The target was the DNA mismatch repair protein MutT from Thermoprotei, possibly a single domain of it. Its site spanned several strands and the end of a neighbouring helix, mixing hydrophobic and acidic side chains with exposed backbone.

Target sequence: MNNAHWPKIAVGAVVLKNDEILLVKRKYPPSAGLWAVPGGHVEPGEELTKTVFRELEEETGLKAESAVPFAITEFIKYDDSGSLKYHYVIIDFLVDVEKYLDPVLNEESLEIGFFKLEDALKLKLTTTTRKIIGALIRGEPTPYPIHHFKTVIYGRTIVK

Starting binder, an 83-residue helical miniprotein: SREAREAREARRQQLGESKVIIAYMERPKPSPEQARELLRQAQQILGELRELYRQGDAEEREKAGRLIGKAEELIARLRARAQ

Folding the sequences together gives this model.
């Protein structure tokens, strides 16, 4: 079907507790049964950091305090006929949480937990999450500074 | 004022972001080439933290001071690594 005409924007939350990463096991397609960082789609009008904070809390109960962009992933898949099947732009953030409480599983995920990075590689991971974990293990710096600018314009409304 | 509130919010956001980045840089055991790039980034963050320390209120100065200490330790380790 033609739902893939427009790229979808998604975010991911890279939450580290010491050398352990927070992961959720997805319940629903397209990543059903795979482990990934928490995250989801950007809603209309929503700033990226608000999206990552909202999705993290909804999926895990953890409340983010700060976030910085860490990685940008383009995921483009064509089916066997050459038709565009998926087109995602994913912005993953390094996230600090207010308190490292035990995460709470919601109905969108089968399992949740913190994993040592090396142990996490043994899980069935999404491709994007595997690349993130690999980069974290290798300690690779970002390839360049990423500036994150926000511009939000409210219309000129006469207010009381 | 609205401008003062916005400036305070921006400083506190930058402090939180700096904390996240410093924590990330503290984890790896980089190669000498990686250490050189991390060193450049850490030095930039240290400069930004020192400016935040100058401009901040008491709470902001306390947090910036702790992060400055962490950044200075990180820079020393990265310099040794980059040789």
């Amino acid at each position: 079907m033609n739902n893939a005409h427009w790229p979808k924007i998604a975010v991911g939350a890279v939450v580290l507790k010491n050398d352990e990463i927070l992961l959720v096991k997805r319940k629903y397609p397209p990543s059903a049964g795979l482990w990934a960082v928490p995250g989801g789609h950007v809603e209309p009008g929503e700033e990226l950091t608000k999206t990552v904070f909202r999705e993290l809390e909804e999926e895990t109960g953890l409340k983010a305090e700060s976030a910085v962009p860490f990685a940008i992933t383009e995921f483009i898949k064509y089916d066997d006929s050459g038709s565009l099947k998926y087109h995602y732009v994913i912005i993953d953030f390094l996230v600090d949480v207010e308190k490292y409480l035990d995460p709470v599983l919601n109905e969108e995920s089968l399992e949740i937990g913190f994993f040592k990075l090396e142990d996490a590689l043994k899980l069935k991971l999404t491709t994007t999450t595997r690349k993130i974990i690999g980069a974290l293990i290798r300690g690779e710096p970002t390839p360049y500074p990423i500036h994150h600018f926000k511009t939000v314009i409210y219309g000129r409304t006469i207010v009381k | 004022s609205r401008e003062a509130r916005e400036a305070r919010e921006a400083r506190r956001q930058q402090l939180g972001e700096s904390k996240v980045i410093i924590a990330y840089m503290e984890r790896p055991k980089p190669s000498p080439e990686q250490a050189r790039e991390l060193l450049r980034q850490a030095q930039q963050i240290l400069g930004e933290l020192r400016e935040l320390y100058r401009q901040g209120d008491a709470e902001e100065r306390e947090k910036a001071g702790r992060l400055i200490g962490k950044a200075e330790e990180l820079i020393a380790r990265l310099r040794a690594r980059a040789q």

Every structure and binding effect described here was computed, and none was measured. Each candidate was built from, and compared with, the best design so far, called the reference.

The first candidate was p.Glu26Leu/p.Pro28Asn. In the binder's first helix, Glu26 had no lasting target contact, while Pro28 rested on target Gly139. The pair was predicted to strengthen binding greatly and became the reference. The pose shifted: Asn28 lay against target Pro141, and binder Lys29 formed a backbone-to-backbone hydrogen bond with target Gly139. Leu26 made no steady contact. Removing a proline may have freed the helix end to meet this target loop, although neither replacement was tested alone.

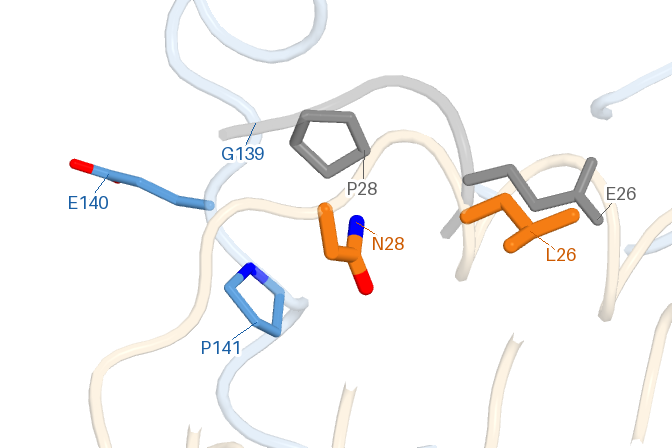
p.Pro28Asn/p.Glu26Leu near target Gly139, Glu140 and Pro141, with old side chains gray, new ones orange and target residues blue. Dashes in these pictures mark polar contacts in a single prediction; some don't hold up in repeat predictions, and the text doesn't count them.

In p.Met25Ala/p.Gln44Ser, the replaced residues, in the first and second helices, had no persistent hold on the target. This candidate scored below the reference. Neither new residue engaged the target, so the contacts offered no explanation.

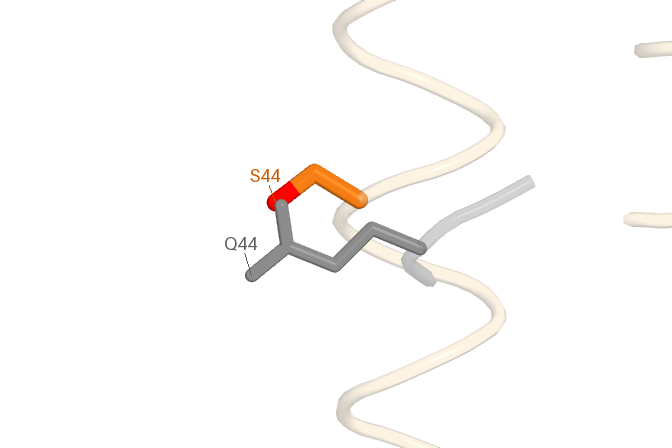
p.Gln44Ser, with no target residue close enough to be drawn.

The candidate p.Pro30Ala/p.Glu73Asp altered a loop proline that grazed target Pro141 and a third-helix glutamate with no steady contact. It was predicted to bind more weakly. Binder Asn28 moved from target Pro141 to a hydrogen bond with Gly139, and binder Lys29 lost its backbone bond. The rigid proline may have helped to position the loop.

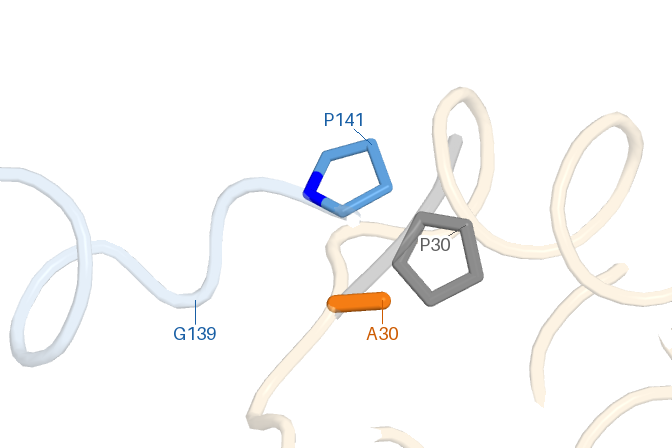
p.Pro30Ala beside target Gly139 and Pro141.

Three nonpolar contacts were altered by p.Val20Thr/p.Ile21Thr/p.Leu38Val. Val20 had nestled against target Ser66, Val68 and Leu94, Ile21 against Val68, and second-helix Leu38 against Pro141. The combination was expected to reduce affinity. Thr20 gained a hydrogen bond to target Ser66 and Val38 still met Pro141, but Thr21 hardly reached Val68. Hydroxyl groups probably suited this hydrophobic patch poorly, since burying them means stripping away water.

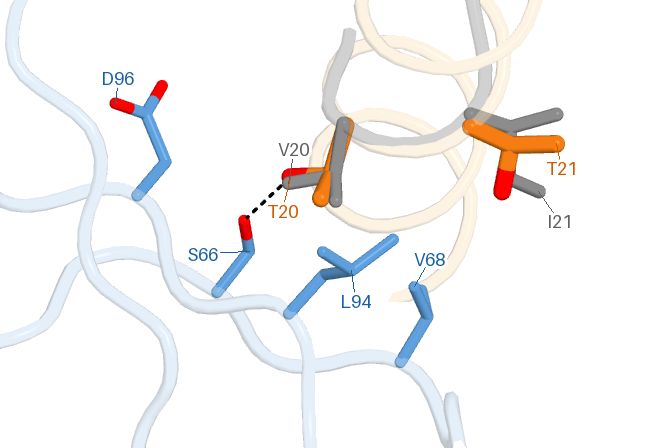
p.Val20Thr/p.Ile21Thr facing target Ser66, Val68, Leu94 and Asp96.

With p.Lys19Asn/p.Glu73Asp, the noncontacting Glu73 changed alongside a first-helix lysine that formed a salt bridge with target Asp96. Binding was predicted to weaken. Asn19 offered Asp96 a neutral hydrogen bond instead, and binder Asn28 left target Pro141. The lost charge pair may have mattered in this pose, though Asp73 could also have contributed.

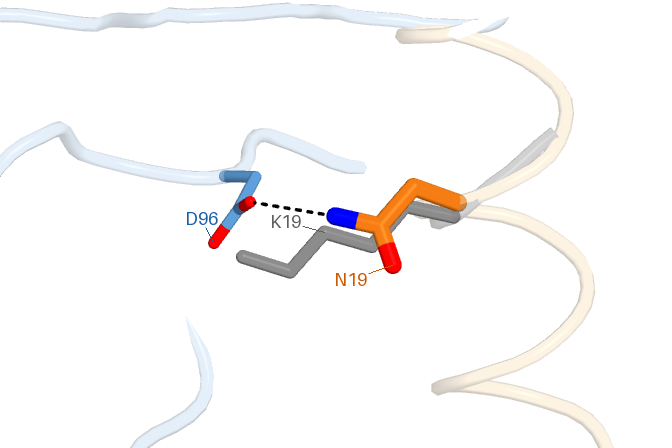
p.Lys19Asn opposite target Asp96.

The same lysine changed in p.Leu15Ile/p.Lys19Asn/p.Met25Ala, together with two first-helix residues lacking steady contacts. The result scored below the reference. Asn19 again traded the salt bridge for a hydrogen bond to target Asp96. The repetition cast suspicion on asparagine, but Ala25 had also appeared in a lower-scoring candidate.

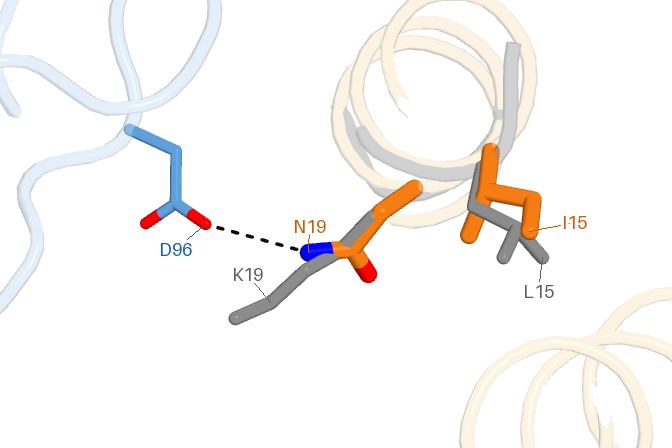
p.Lys19Asn/p.Leu15Ile, with target Asp96.

Next came p.Arg27Met/p.Pro30Tyr/p.Lys63Tyr. Arg27 had touched target Leu16, paired with Asp19 and hydrogen-bonded to the backbone of Leu136. Pro30 had brushed target Pro141, and third-helix Lys63 had paired with target Glu65. The candidate scored far below the reference, and no reliable pose emerged. Methionine could reproduce neither arginine's charge nor its hydrogen bonding, a plausible cause, though the lysine's charge disappeared too.

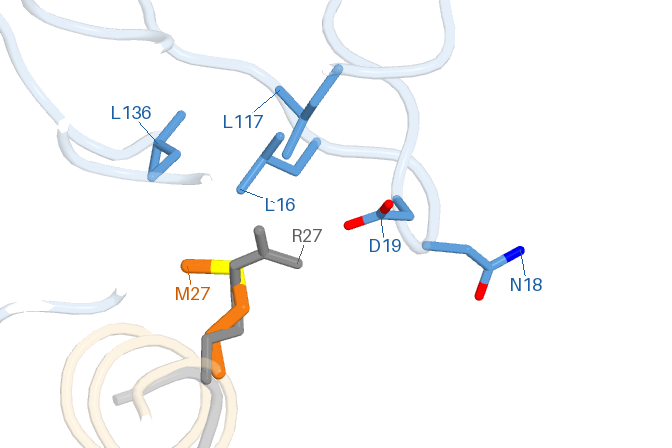
p.Arg27Met laid onto the earlier design's pose, near target Leu16, Asp19 and Leu136.

In p.Gly16Leu/p.Val20Met, both side chains grew on the face of the first helix where Gly16 skimmed target Ser66 and Val20 met Ser66, Val68 and Leu94. Much weaker binding was predicted. The binder could not be placed with confidence; the helix may have lain too close to the target strands to accommodate the extra bulk.

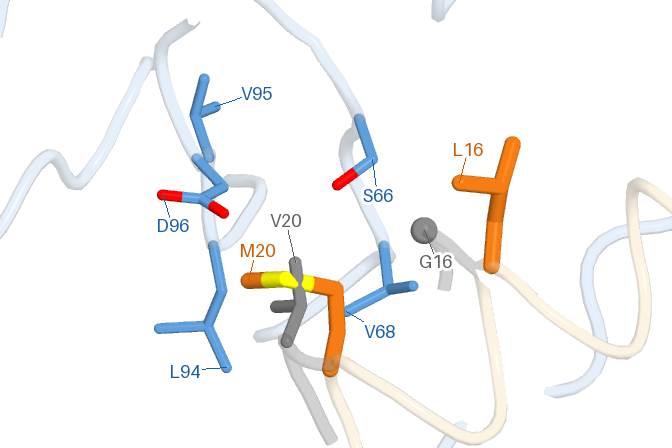
p.Val20Met/p.Gly16Leu near target Ser66, Val68, Leu94 and Asp96.

The candidate p.Lys19His/p.Ile21Trp/p.Lys29Gln replaced the lysine paired with target Asp96, the isoleucine on Val68 and the loop residue whose backbone bonded to Gly139. It was predicted to bind more tightly and became the reference. In a shifted pose, Trp21 lay on target Leu94, His19 only grazed Asp96, and Gln29 had no steady contact. Binder Arg27 settled against target Leu136, Asn28 against Gly139, and Arg66 formed a salt bridge with Glu65. The broad indole ring may have favored this seating, but its effect was not isolated. The salt bridge at binder position 19 was evidently dispensable in this combination.

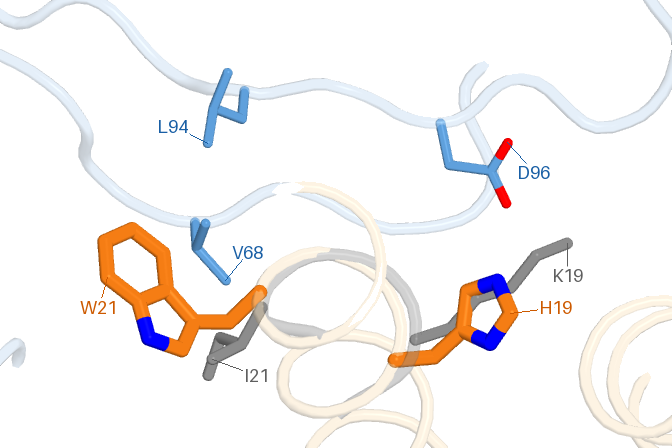
p.Ile21Trp/p.Lys19His with target Val68, Leu94 and Asp96.

The replacements p.Ser1Asn/p.Gly16Ala/p.His19Gln involved the noncontacting amino terminus and two residues in slight contact with target Ser66 and Asp96, respectively. They were expected to reduce affinity sharply. Ala16 and Gln19 touched the target only lightly, while binder Lys70 lost its salt bridge to target Glu65. As with leucine earlier, a side chain at position 16 may have crowded the helix, although these modest contact changes hardly explained so large a drop.

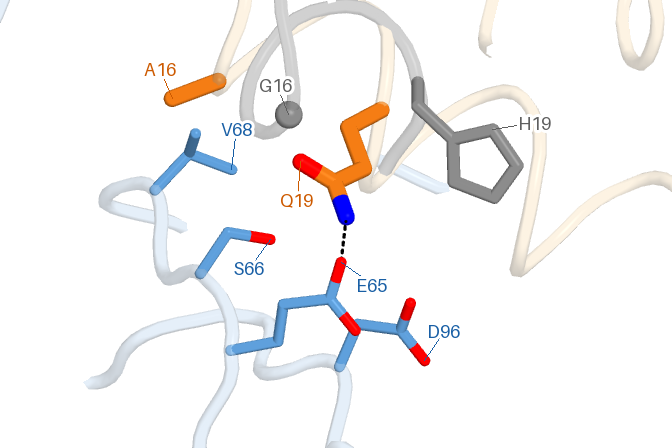
p.His19Gln/p.Gly16Ala near target Glu65, Ser66, Val68 and Asp96.

In p.Glu17Ser/p.Leu67Asp/p.Lys70Arg, the original Glu17 had leaned on target Val68 and third-helix Leu67 on Glu65. Lys70 had paired with target Glu65 and Asp96 and hydrogen-bonded to the backbone of Val97. This candidate fell far below the reference in score. Ser17 gained a bond to the backbone of target Ala67, but Asp67 placed a negative charge beside target Glu65. Of the lysine's polar interactions, Arg70 kept only the Asp96 salt bridge. Repulsion and a disrupted charge network were the likely costs.

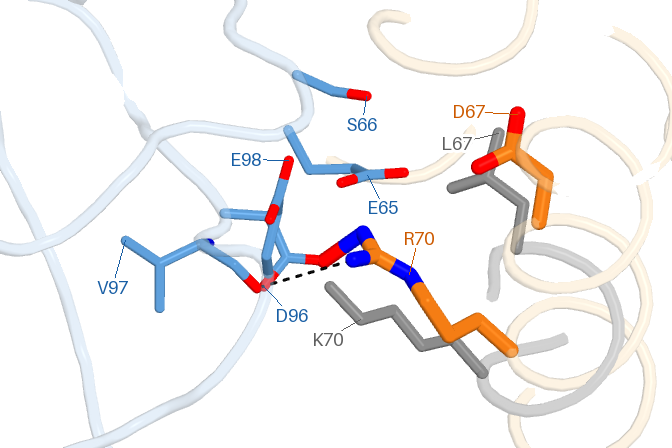
p.Lys70Arg/p.Leu67Asp among target Glu65, Asp96, Val97 and Glu98.

The candidate p.Trp21Ile/p.Asn28Gly/p.Gln34Lys removed the ring on target Leu94 and the asparagine now hydrogen-bonded to the backbone of Gly139; second-helix Gln34 had no steady contact. A large loss of affinity was predicted. The pose moved, with Ile21 on target Val68 and Pro143, Lys34 on Pro141, and Gly28 disengaged. Binder Arg66 also lost its salt bridge to target Glu65. The new contacts apparently could not compensate for those surrendered.

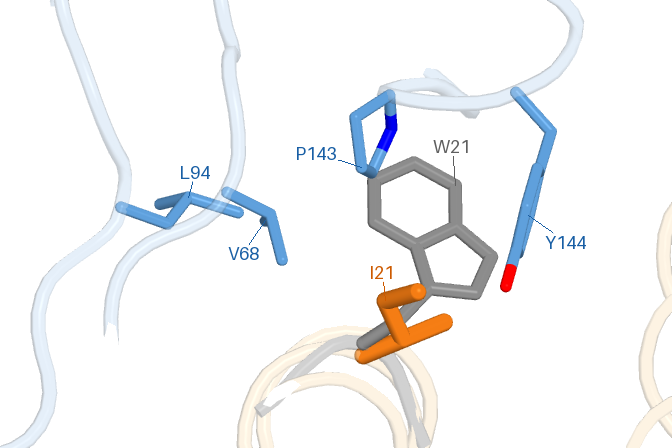
p.Trp21Ile with target Val68, Leu94, Pro143 and Tyr144.

With p.Glu17Gln/p.Lys70Ala, the glutamate on target Val68 became neutral, and the lysine linking target Glu65, Asp96 and Val97 was truncated. The pair was predicted to weaken binding markedly. Gln17 stayed on Val68 and added hydrogen bonds to target His148 and the Ala67 backbone, whereas Ala70 made no lasting contact. Losing the positive charge at this acidic patch probably outweighed those gains.

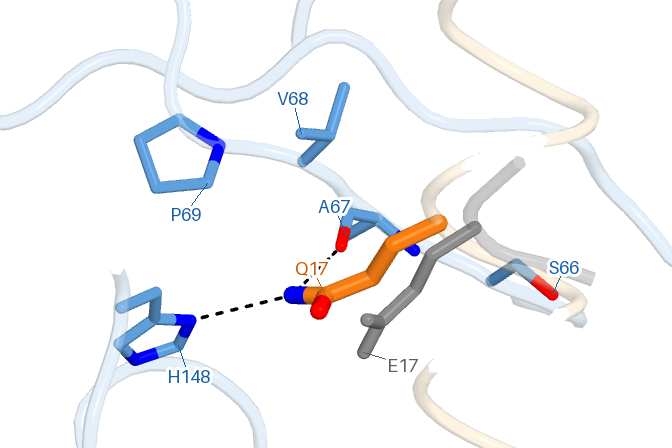
p.Glu17Gln near target Ala67, Val68 and His148.

In p.Asn28Leu/p.Arg66Val, hydrophobic residues replaced the asparagine bonded to target Gly139 and a third-helix arginine paired with Glu65 and Glu98. The candidate was predicted to bind far more weakly. Leu28 touched target Gly139 and Pro141 without a hydrogen bond, Val66 scarcely reached Glu65, and binder Lys70 lost its Glu65 salt bridge. Nonpolar contact seemed a poor substitute for polar pairing at one or both positions.

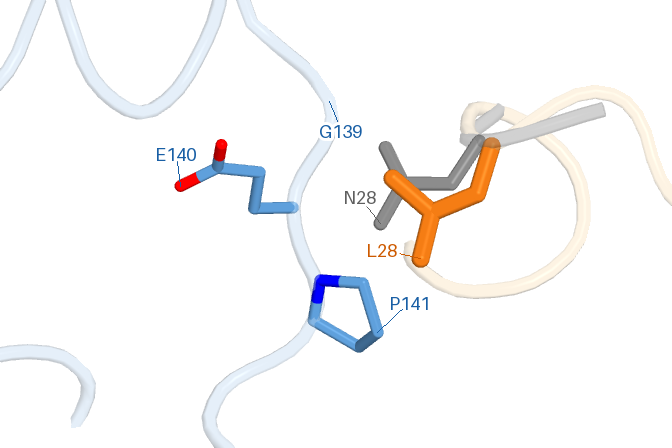
p.Asn28Leu beside target Gly139, Glu140 and Pro141.

The candidate p.Tyr24Phe/p.Leu67Tyr altered the first-helix tyrosine lying against target Phe70, Leu94 and Leu136, and the leucine on Glu65. It scored below the reference. Phe24 retained Phe70 and Leu94 but lost Leu136, and binder Val20 slipped off target Val68. Tyr67 added hydrogen bonds to target Ser66 and Asp96. Either the missing hydroxyl at 24 or the bulk at 67 may have loosened the hydrophobic fit.

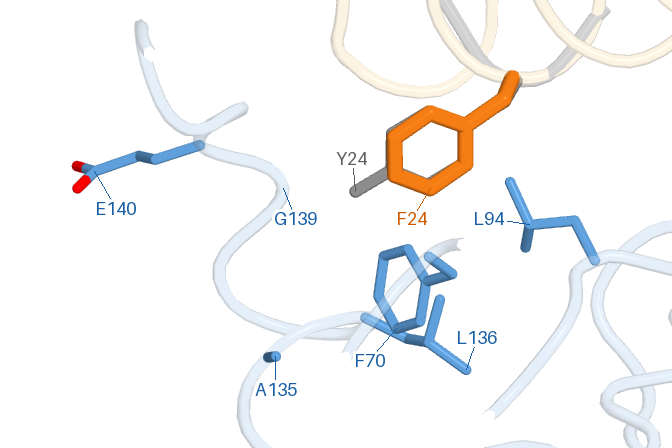
p.Tyr24Phe among target Phe70, Leu94 and Leu136.

The replacements p.Glu3Asp/p.Leu67Glu/p.Lys70Tyr affected a noncontacting first-helix glutamate, the leucine on target Glu65 and the lysine paired with Glu65 and Asp96. Affinity was expected to fall steeply. No dependable pose was obtained. Adding an acid while removing a base probably set the third helix at odds with the target's carboxylates.

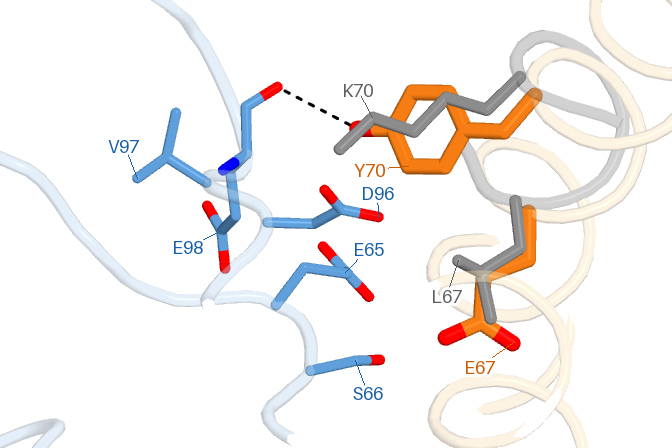
p.Lys70Tyr/p.Leu67Glu facing target Glu65, Asp96 and Glu98.

In p.His19Lys/p.Asn28Met, the histidine grazing target Asp96 reverted to lysine, and the asparagine bonded to Gly139 was replaced. This candidate scored far below the reference. Lys19 recovered its salt bridge, but the pose shifted and Met28 lay on target Pro141. Binder Arg27 lost its hold on target Leu136, and Arg66 its salt bridge to Glu65. As with glycine and leucine, the absence of asparagine at 28 may have unsettled the helix end.

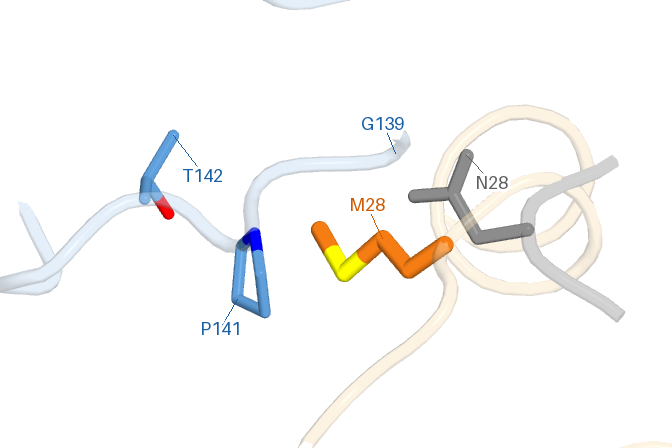
p.Asn28Met near target Gly139, Pro141 and Thr142.

The best design overall carried p.Lys19His/p.Ile21Trp/p.Glu26Leu/p.Pro28Asn/p.Lys29Gln. It was predicted to bind far more tightly than the starting binder, and its interface was modelled with confidence.

Final sequence: SREAREAREARRQQLGESHVWIAYMLRNQPSPEQARELLRQAQQILGELRELYRQGDAEEREKAGRLIGKAEELIARLRARAQ

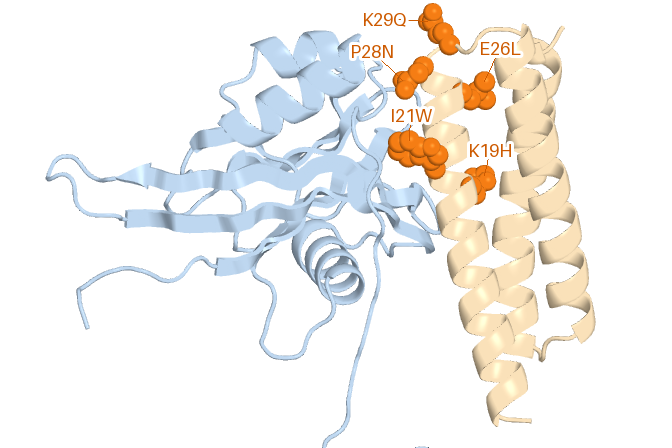
The final complex, with the target pale blue, the binder pale orange and side chains that differ from the start as orange spheres.

The predictions favored a binder that served three parts of this target, although the replacements were always tested in groups. Over the hydrophobic patch of target Val68, Phe70, Leu94 and Leu136, they favored compact Val20 and aromatic Trp21 and Tyr24, with Glu17 at the edge and tiny Gly16 alongside. At the end of the target helix, they favored hydrogen-bond donors: binder Arg27 reached the Leu136 backbone while pairing with target Asp19, and binder Asn28 reached the Gly139 backbone. Against target Glu65, Asp96 and Glu98, they favored positively charged Arg66 and Lys70, with nonpolar Leu67 between them.

The changes to avoid, by the same predictions, were bulk at binder position 16, polar or long side chains at 20, threonine at 21, acids at 67, and loss of the polar groups at 27, 28, 66 and 70. An added hydrogen bond or salt bridge was no guarantee of tighter predicted binding when these contacts were disturbed.